# Recognition of the chaperone FliS by a helical minibinder

Target, the flagellar secretion chaperone FliS from a Bdellovibrionales bacterium: MNNKKPINAYRTTQANTASRGTLLLMMYEGAIRFIRLAIAANEQGKHDEKLEKIKRARAIVQELQRTLDYEKGGSLAFQLDRLYGFVNNRLMRGSIEKEPKVLEEAIEVLQTLLGGWREAVQNFEHSDKAVQKTNK

Starting design, a 76-residue minibinder: MSKDSKDYLKKLAKTVKKGIKKASEIAKGKTPAEIVEIAKEEKKKNADDDDDDEDSLLGLIIYAALINFVILFGLN

The site lay on the target's helices, where nonpolar L76, L83, F86, L113, W117, A120 and F124 were bordered by charged R20, K72, E105, E108 and E119. The binder met it with its first and third helices. All structures and binding changes here were computed by a model, and none was measured. Each candidate was compared with the working design, the best so far.

## Candidate 1

For L9->V, K10->I, I20->A and T31->L, much weaker binding was computed. Binder L9 had rested on target F86, binder K10 had paired with target E108, and binder I20 had covered target L76, G116 and W117. Binder T31 had no stable contact. No reliable pose emerged, perhaps because the smaller side chains left nonpolar surface uncovered.

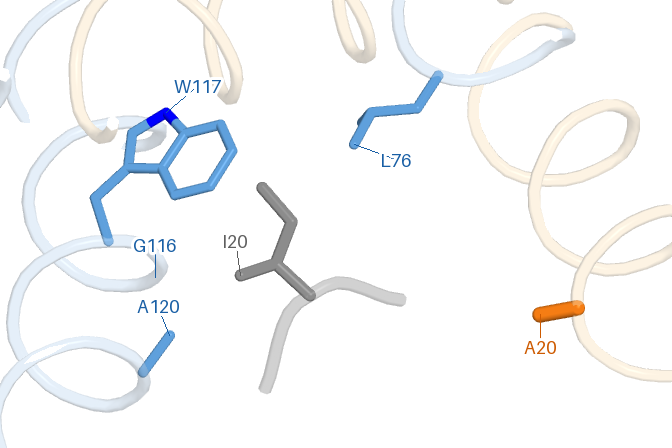
I20->A overlaid on the earlier pose near target L76, G116 and W117, with the old side chain gray, the new one orange and target residues blue. Dashes in these pictures mark polar contacts in a single prediction; only those that persist from model to model count as bonds in the text.

## Candidate 2

With M1->F, L9->R, L12->I and F73->L, the predicted change in binding was a large decrease. Binder L9 had lain against target F86, binder L12 against target Q79 and L83, and binder F73 against target G21, V121 and F124. The complex could not be placed with confidence. Adding charge at one nonpolar contact and removing a ring from another were plausible causes.

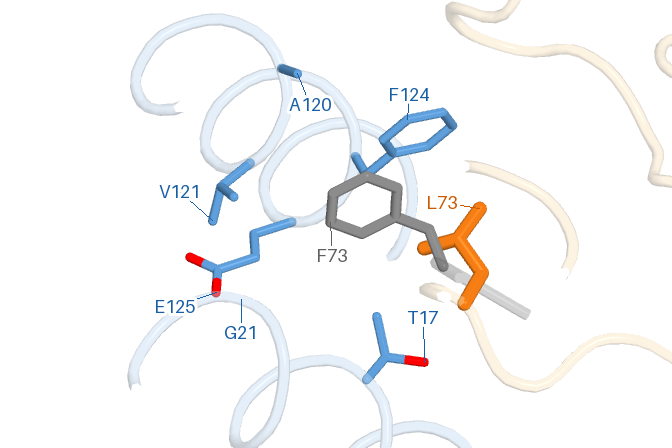
F73->L near target G21, V121 and F124.

## Candidate 3

A64->G and I71->D were expected to strengthen binding. In the binder's third helix, I71 had simply leaned on target K72. Aspartate formed salt bridges with both target K72 and R20, plus a backbone hydrogen bond to R20. Binder G64 largely gave up alanine's contact with target L76, so charge pairing seemed the likelier source of the gain. This became the working design.

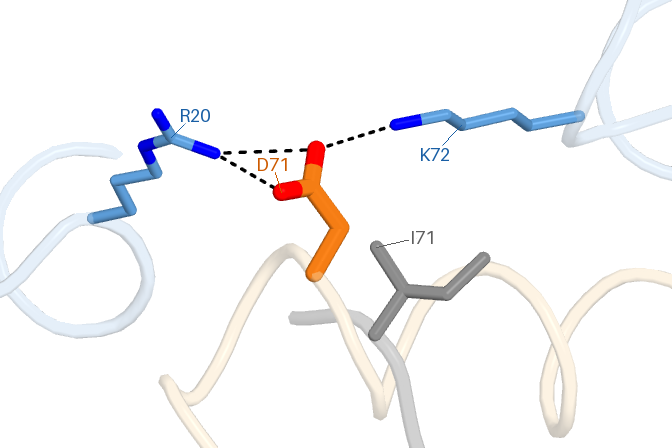
I71->D with target R20 and K72.

## Candidate 4

The computation for K14->S and S24->H gave far weaker binding. Binder K14 had only grazed target T112, whereas binder S24 had sat against target A120 and hydrogen-bonded to target N123. No dependable pose was found. A histidine ring may have been too bulky for the space serine occupied.

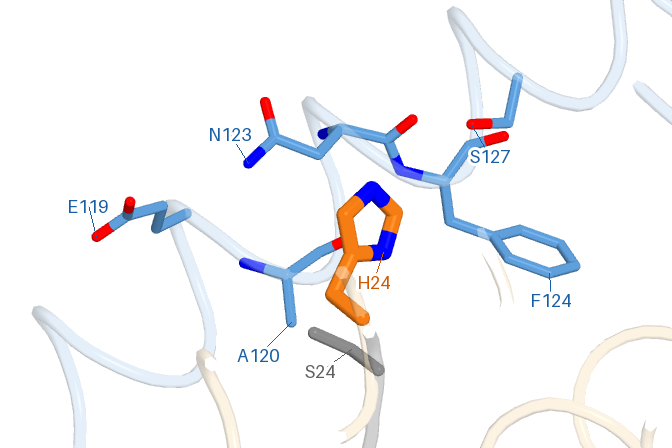
S24->H near target A120, N123 and F124.

## Candidate 5

Predicted binding fell sharply with I20->M and F73->Y. Binder M20 kept isoleucine's contacts with target G116 and W117 and added L113. Binder Y73, however, lost target A120, while binder A27 and L75 came away from target F124. Tyrosine's hydroxyl may have disturbed this nonpolar cluster, although methionine could also have shifted the fit.

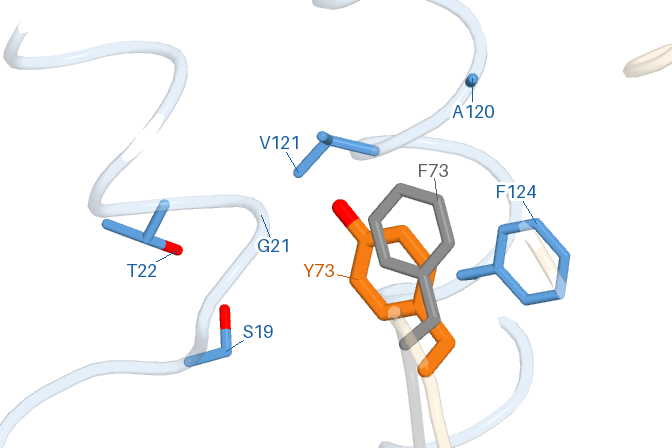
F73->Y among target G21, A120, V121 and F124.

## Candidate 6

The expectation for L12->Q and K21->F was greatly weakened binding. Binder Q12 traded leucine's packing on target Q79 and L83 for a hydrogen bond to Q79. Binder F21 still touched target E119 but could not keep lysine's salt bridge, and binder D71 lost its bridge to target R20. The hydrogen bond apparently did not repay these losses.

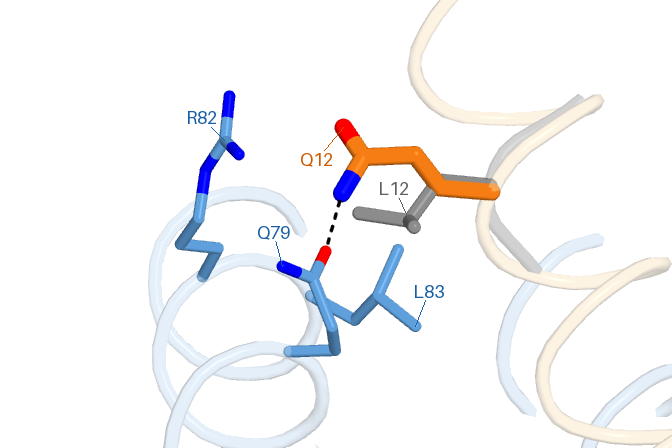
L12->Q beside target Q79, R82 and L83.

## Candidate 7

For M1->W, I20->Q, E25->Q and N68->Q, the model computed much looser binding. Binder M1 had touched target F86, and binder I20 had covered target G116 and W117. No credible pose remained. Neutralizing binder E25 should have eased repulsion from target E119, but a polar amide at binder position 20 probably suited its nonpolar surroundings poorly.

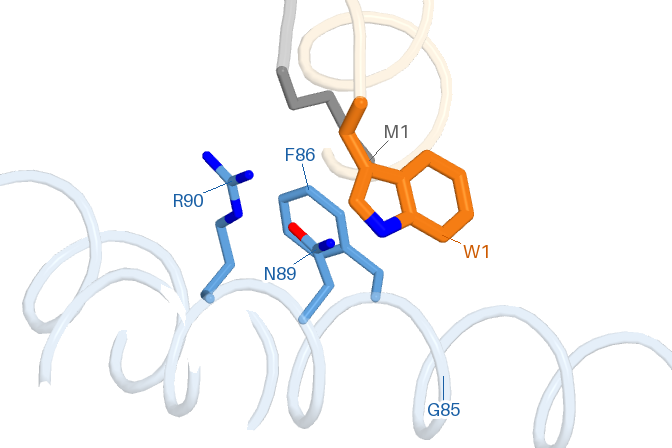
M1->W near target F86, N89 and R90.

## Candidate 8

M1->D, K14->Y, F69->I and F73->E brought a large predicted decrease in binding. Binder F69 and F73 had both pressed on target A120 and F124, with F73 also reaching target G21 and V121. The model settled on no reliable pose. Removing both rings and putting a carboxylate in that nonpolar patch offered a likely explanation.

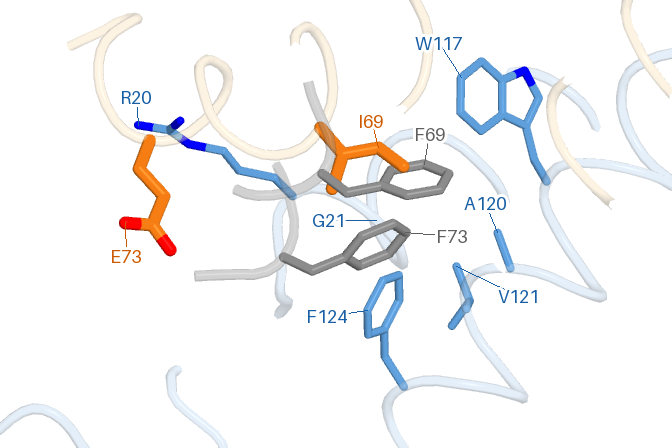
F73->E and F69->I overlaid on the earlier pose near target A120, V121 and F124.

## Candidate 9

I20->L and N68->V were expected to tighten binding. Binder L20 kept target G116 and W117 and regained L76, a contact the working design had lacked. Binder V68, like asparagine, only brushed the target, but now came near target W117, which binder F69 also engaged. Fuller nonpolar coverage around this tryptophan probably helped. Both edits entered the working design.

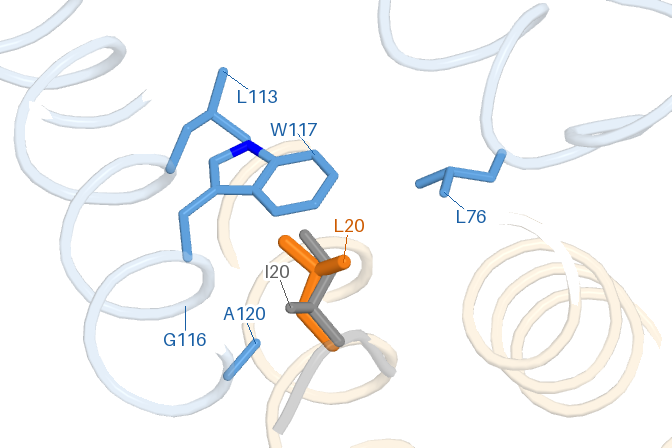
I20->L among target L76, G116 and W117.

## Candidate 10

Far weaker binding was computed for L12->F, K21->M, L72->M and F73->L. Binder F12 left target Q79 and L83 for R82, and binder M21 lost the salt bridge to target E119. Binder M72 kept target W117 and made a backbone hydrogen bond to target R20. Binder L73 held only target F124, giving up G21, A120 and V121. The damage seemed spread over both binding helices.

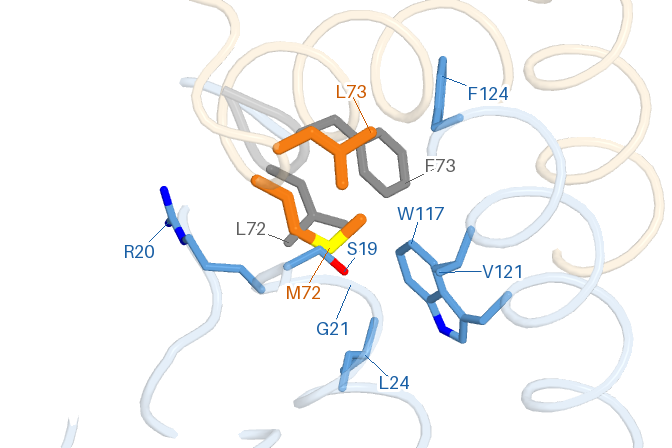
F73->L and L72->M near target R20, G21, W117 and F124.

## Candidate 11

With K45->E and F69->G, the predicted change was a steep drop in binding. Binder K45, in the second helix, had no stable target contact, whereas binder F69 had spanned target W117, A120 and F124. No trustworthy pose resulted. Glycine presumably left a gap and loosened the third helix, though the charge reversal may have contributed.

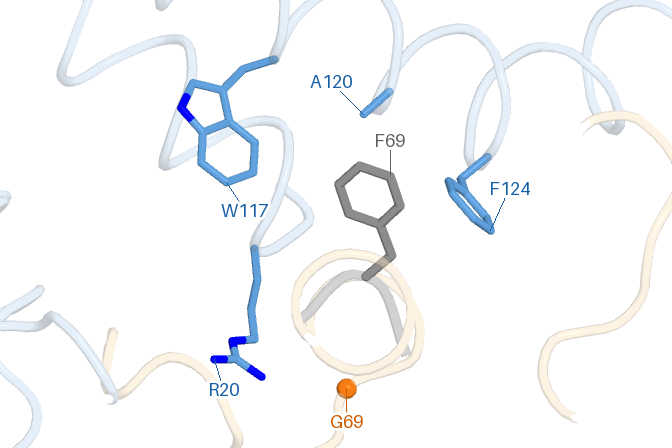
F69->G overlaid on the earlier pose near target W117, A120 and F124.

## Candidate 12

F69->G and F73->K were expected to weaken binding severely. Together they removed both binder rings from the patch around target A120 and F124, and the pose was again uncertain. Lysine's flexible, charged chain was probably a poor substitute for a flat hydrophobic face.

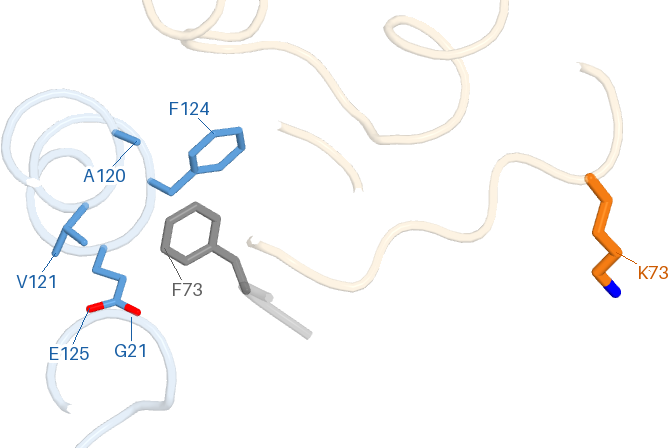
F73->K overlaid on the earlier pose near target A120, V121 and F124.

## Candidate 13

For K6->P, K10->I, L60->K and L72->M, the computation gave tighter binding. Binder P6 stayed on target F86, shedding both lysine's salt bridge to target E105 and its repulsion from target R90. Binder I10 touched target E108 without the former salt bridge, binder K60 remained marginal, and binder M72 kept target W117 while releasing R20 and G21.

Elsewhere, binder K3 gained a backbone hydrogen bond to target R82, and binder A13 reached target V109. The first helix may have seated better, but the contacts singled out no edit. All four joined the working design.

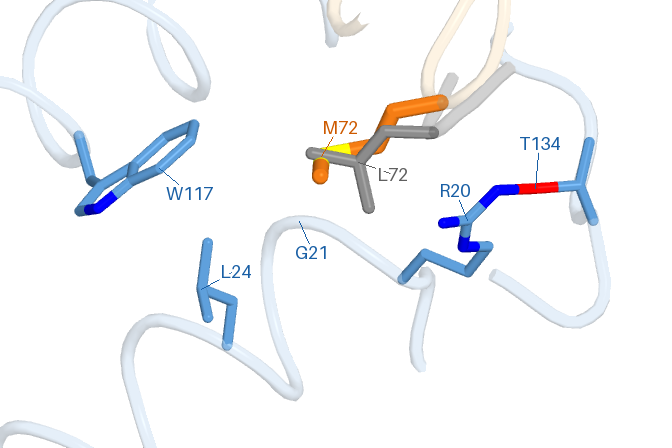
L72->M near target R20, G21 and W117.

## Candidate 14

K22->I and L75->N left predicted binding about the same. Neither binder position held a stable target contact before or after, which probably explained the tolerance. Contacts shifted elsewhere, with binder S24 hydrogen-bonding to target N123 and binder F73 leaving target E125. The edits were not kept.

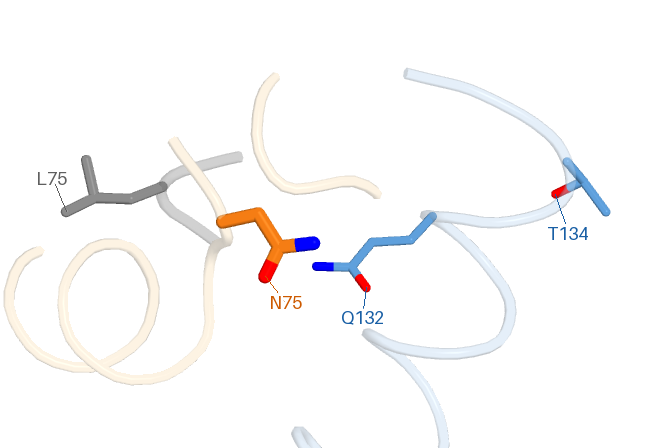
L75->N near target Q132 and T134.

## Candidate 15

The expectation for A13->G, K17->P, A65->M and F73->L was much weaker binding. Binder G13 lost most of alanine's contact with target L83, V109 and T112. Binder P17 stayed on target T112, but glycine and proline in mid-helix probably unsettled the first helix, whose contacts rearranged. Binder L73 again held only target F124. New packing by binder M65 on target L76 and W117 apparently could not compensate.

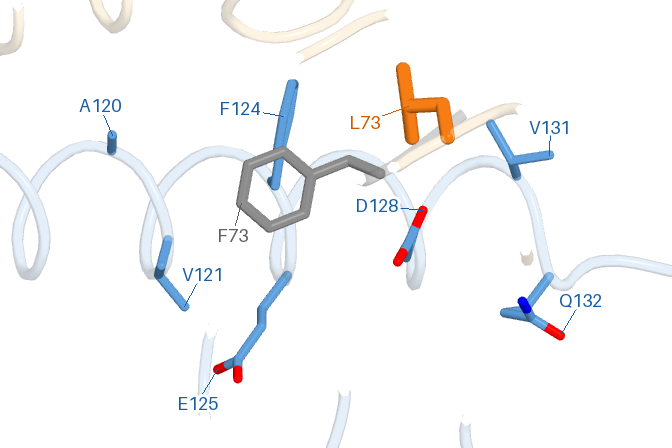
F73->L near target A120, V121, F124 and E125.

## Candidate 16

Weaker binding was computed for L12->H, L57->N, K60->R and D71->N. Binder H12 kept target L83 and hydrogen-bonded to target Q79, while binder N57 largely released Q79 and binder R60 settled on target S75. Binder N71 made a backbone hydrogen bond to target R20 but lost the salt bridges to R20 and K72, suggesting that the charge mattered.

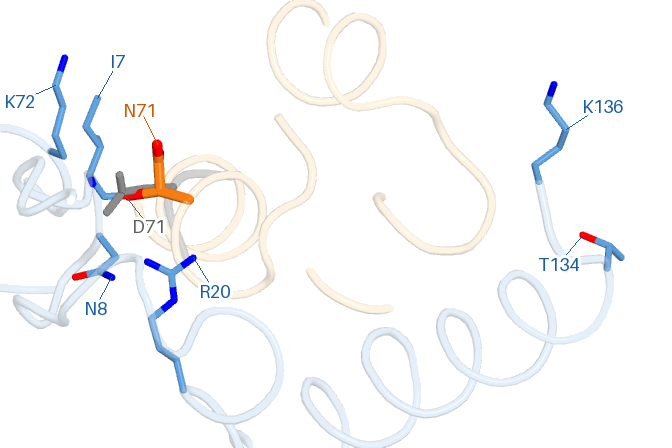
D71->N near target N8, R20 and K72.

## Candidate 17

With I67->Y and F69->G, predicted binding decreased. Binder Y67 only skimmed target K72, where isoleucine had packed. Binder G69 lost target W117 and A120 and scarcely reached F124. The complex still had a pose despite this glycine, but thinner packing along the third helix plausibly accounted for the decline.

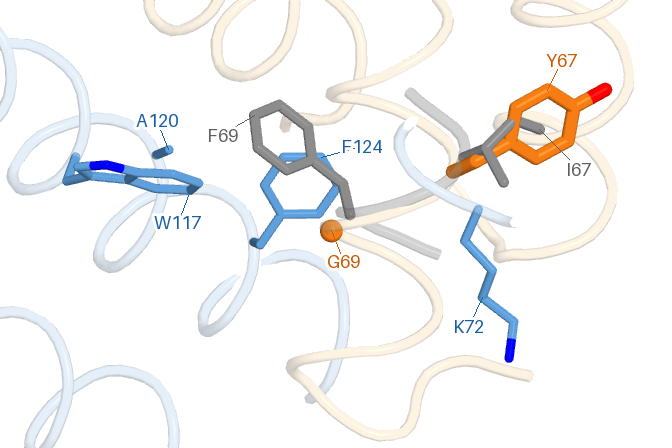
F69->G and I67->Y near target K72, W117, A120 and F124.

## The best design and what the target wanted

Candidate 13 was the best overall, with a confidently modelled interface and far stronger predicted binding than the start. It carried K6->P, K10->I, I20->L, L60->K, A64->G, N68->V, I71->D and L72->M.

Final design: MSKDSPDYLIKLAKTVKKGLKKASEIAKGKTPAEIVEIAKEEKKKNADDDDDDEDSLLGKIIYGALIVFVDMFGLN

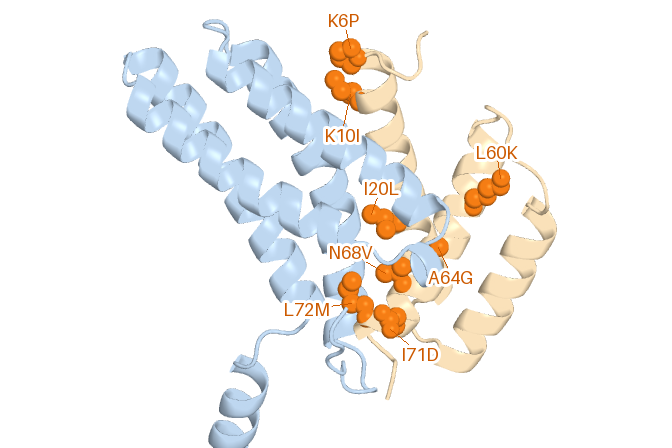
The final complex, with the target pale blue, the binder pale orange and side chains that differ from the start as orange spheres.

No edit was tried alone, so each preference remained an inference. The predictions favored a nonpolar core, with binder L20, V68 and M72 around target W117, and phenylalanines at binder positions 69 and 73 over target A120 and F124. Every candidate replacing either ring fared worse. Along the first helix, they favored nonpolar binder L9, L12, A13 and V16 against target L83 and its neighbors.

At the rim, they favored an acid at binder position 71 facing target R20 and K72, and lysine at binder position 21 facing target E119. The salt bridges from binder positions 6 and 10 appeared dispensable. The predictions argued against polar or shrunken side chains in the core, bulk at binder position 24, and glycine or proline in the middle of the first helix.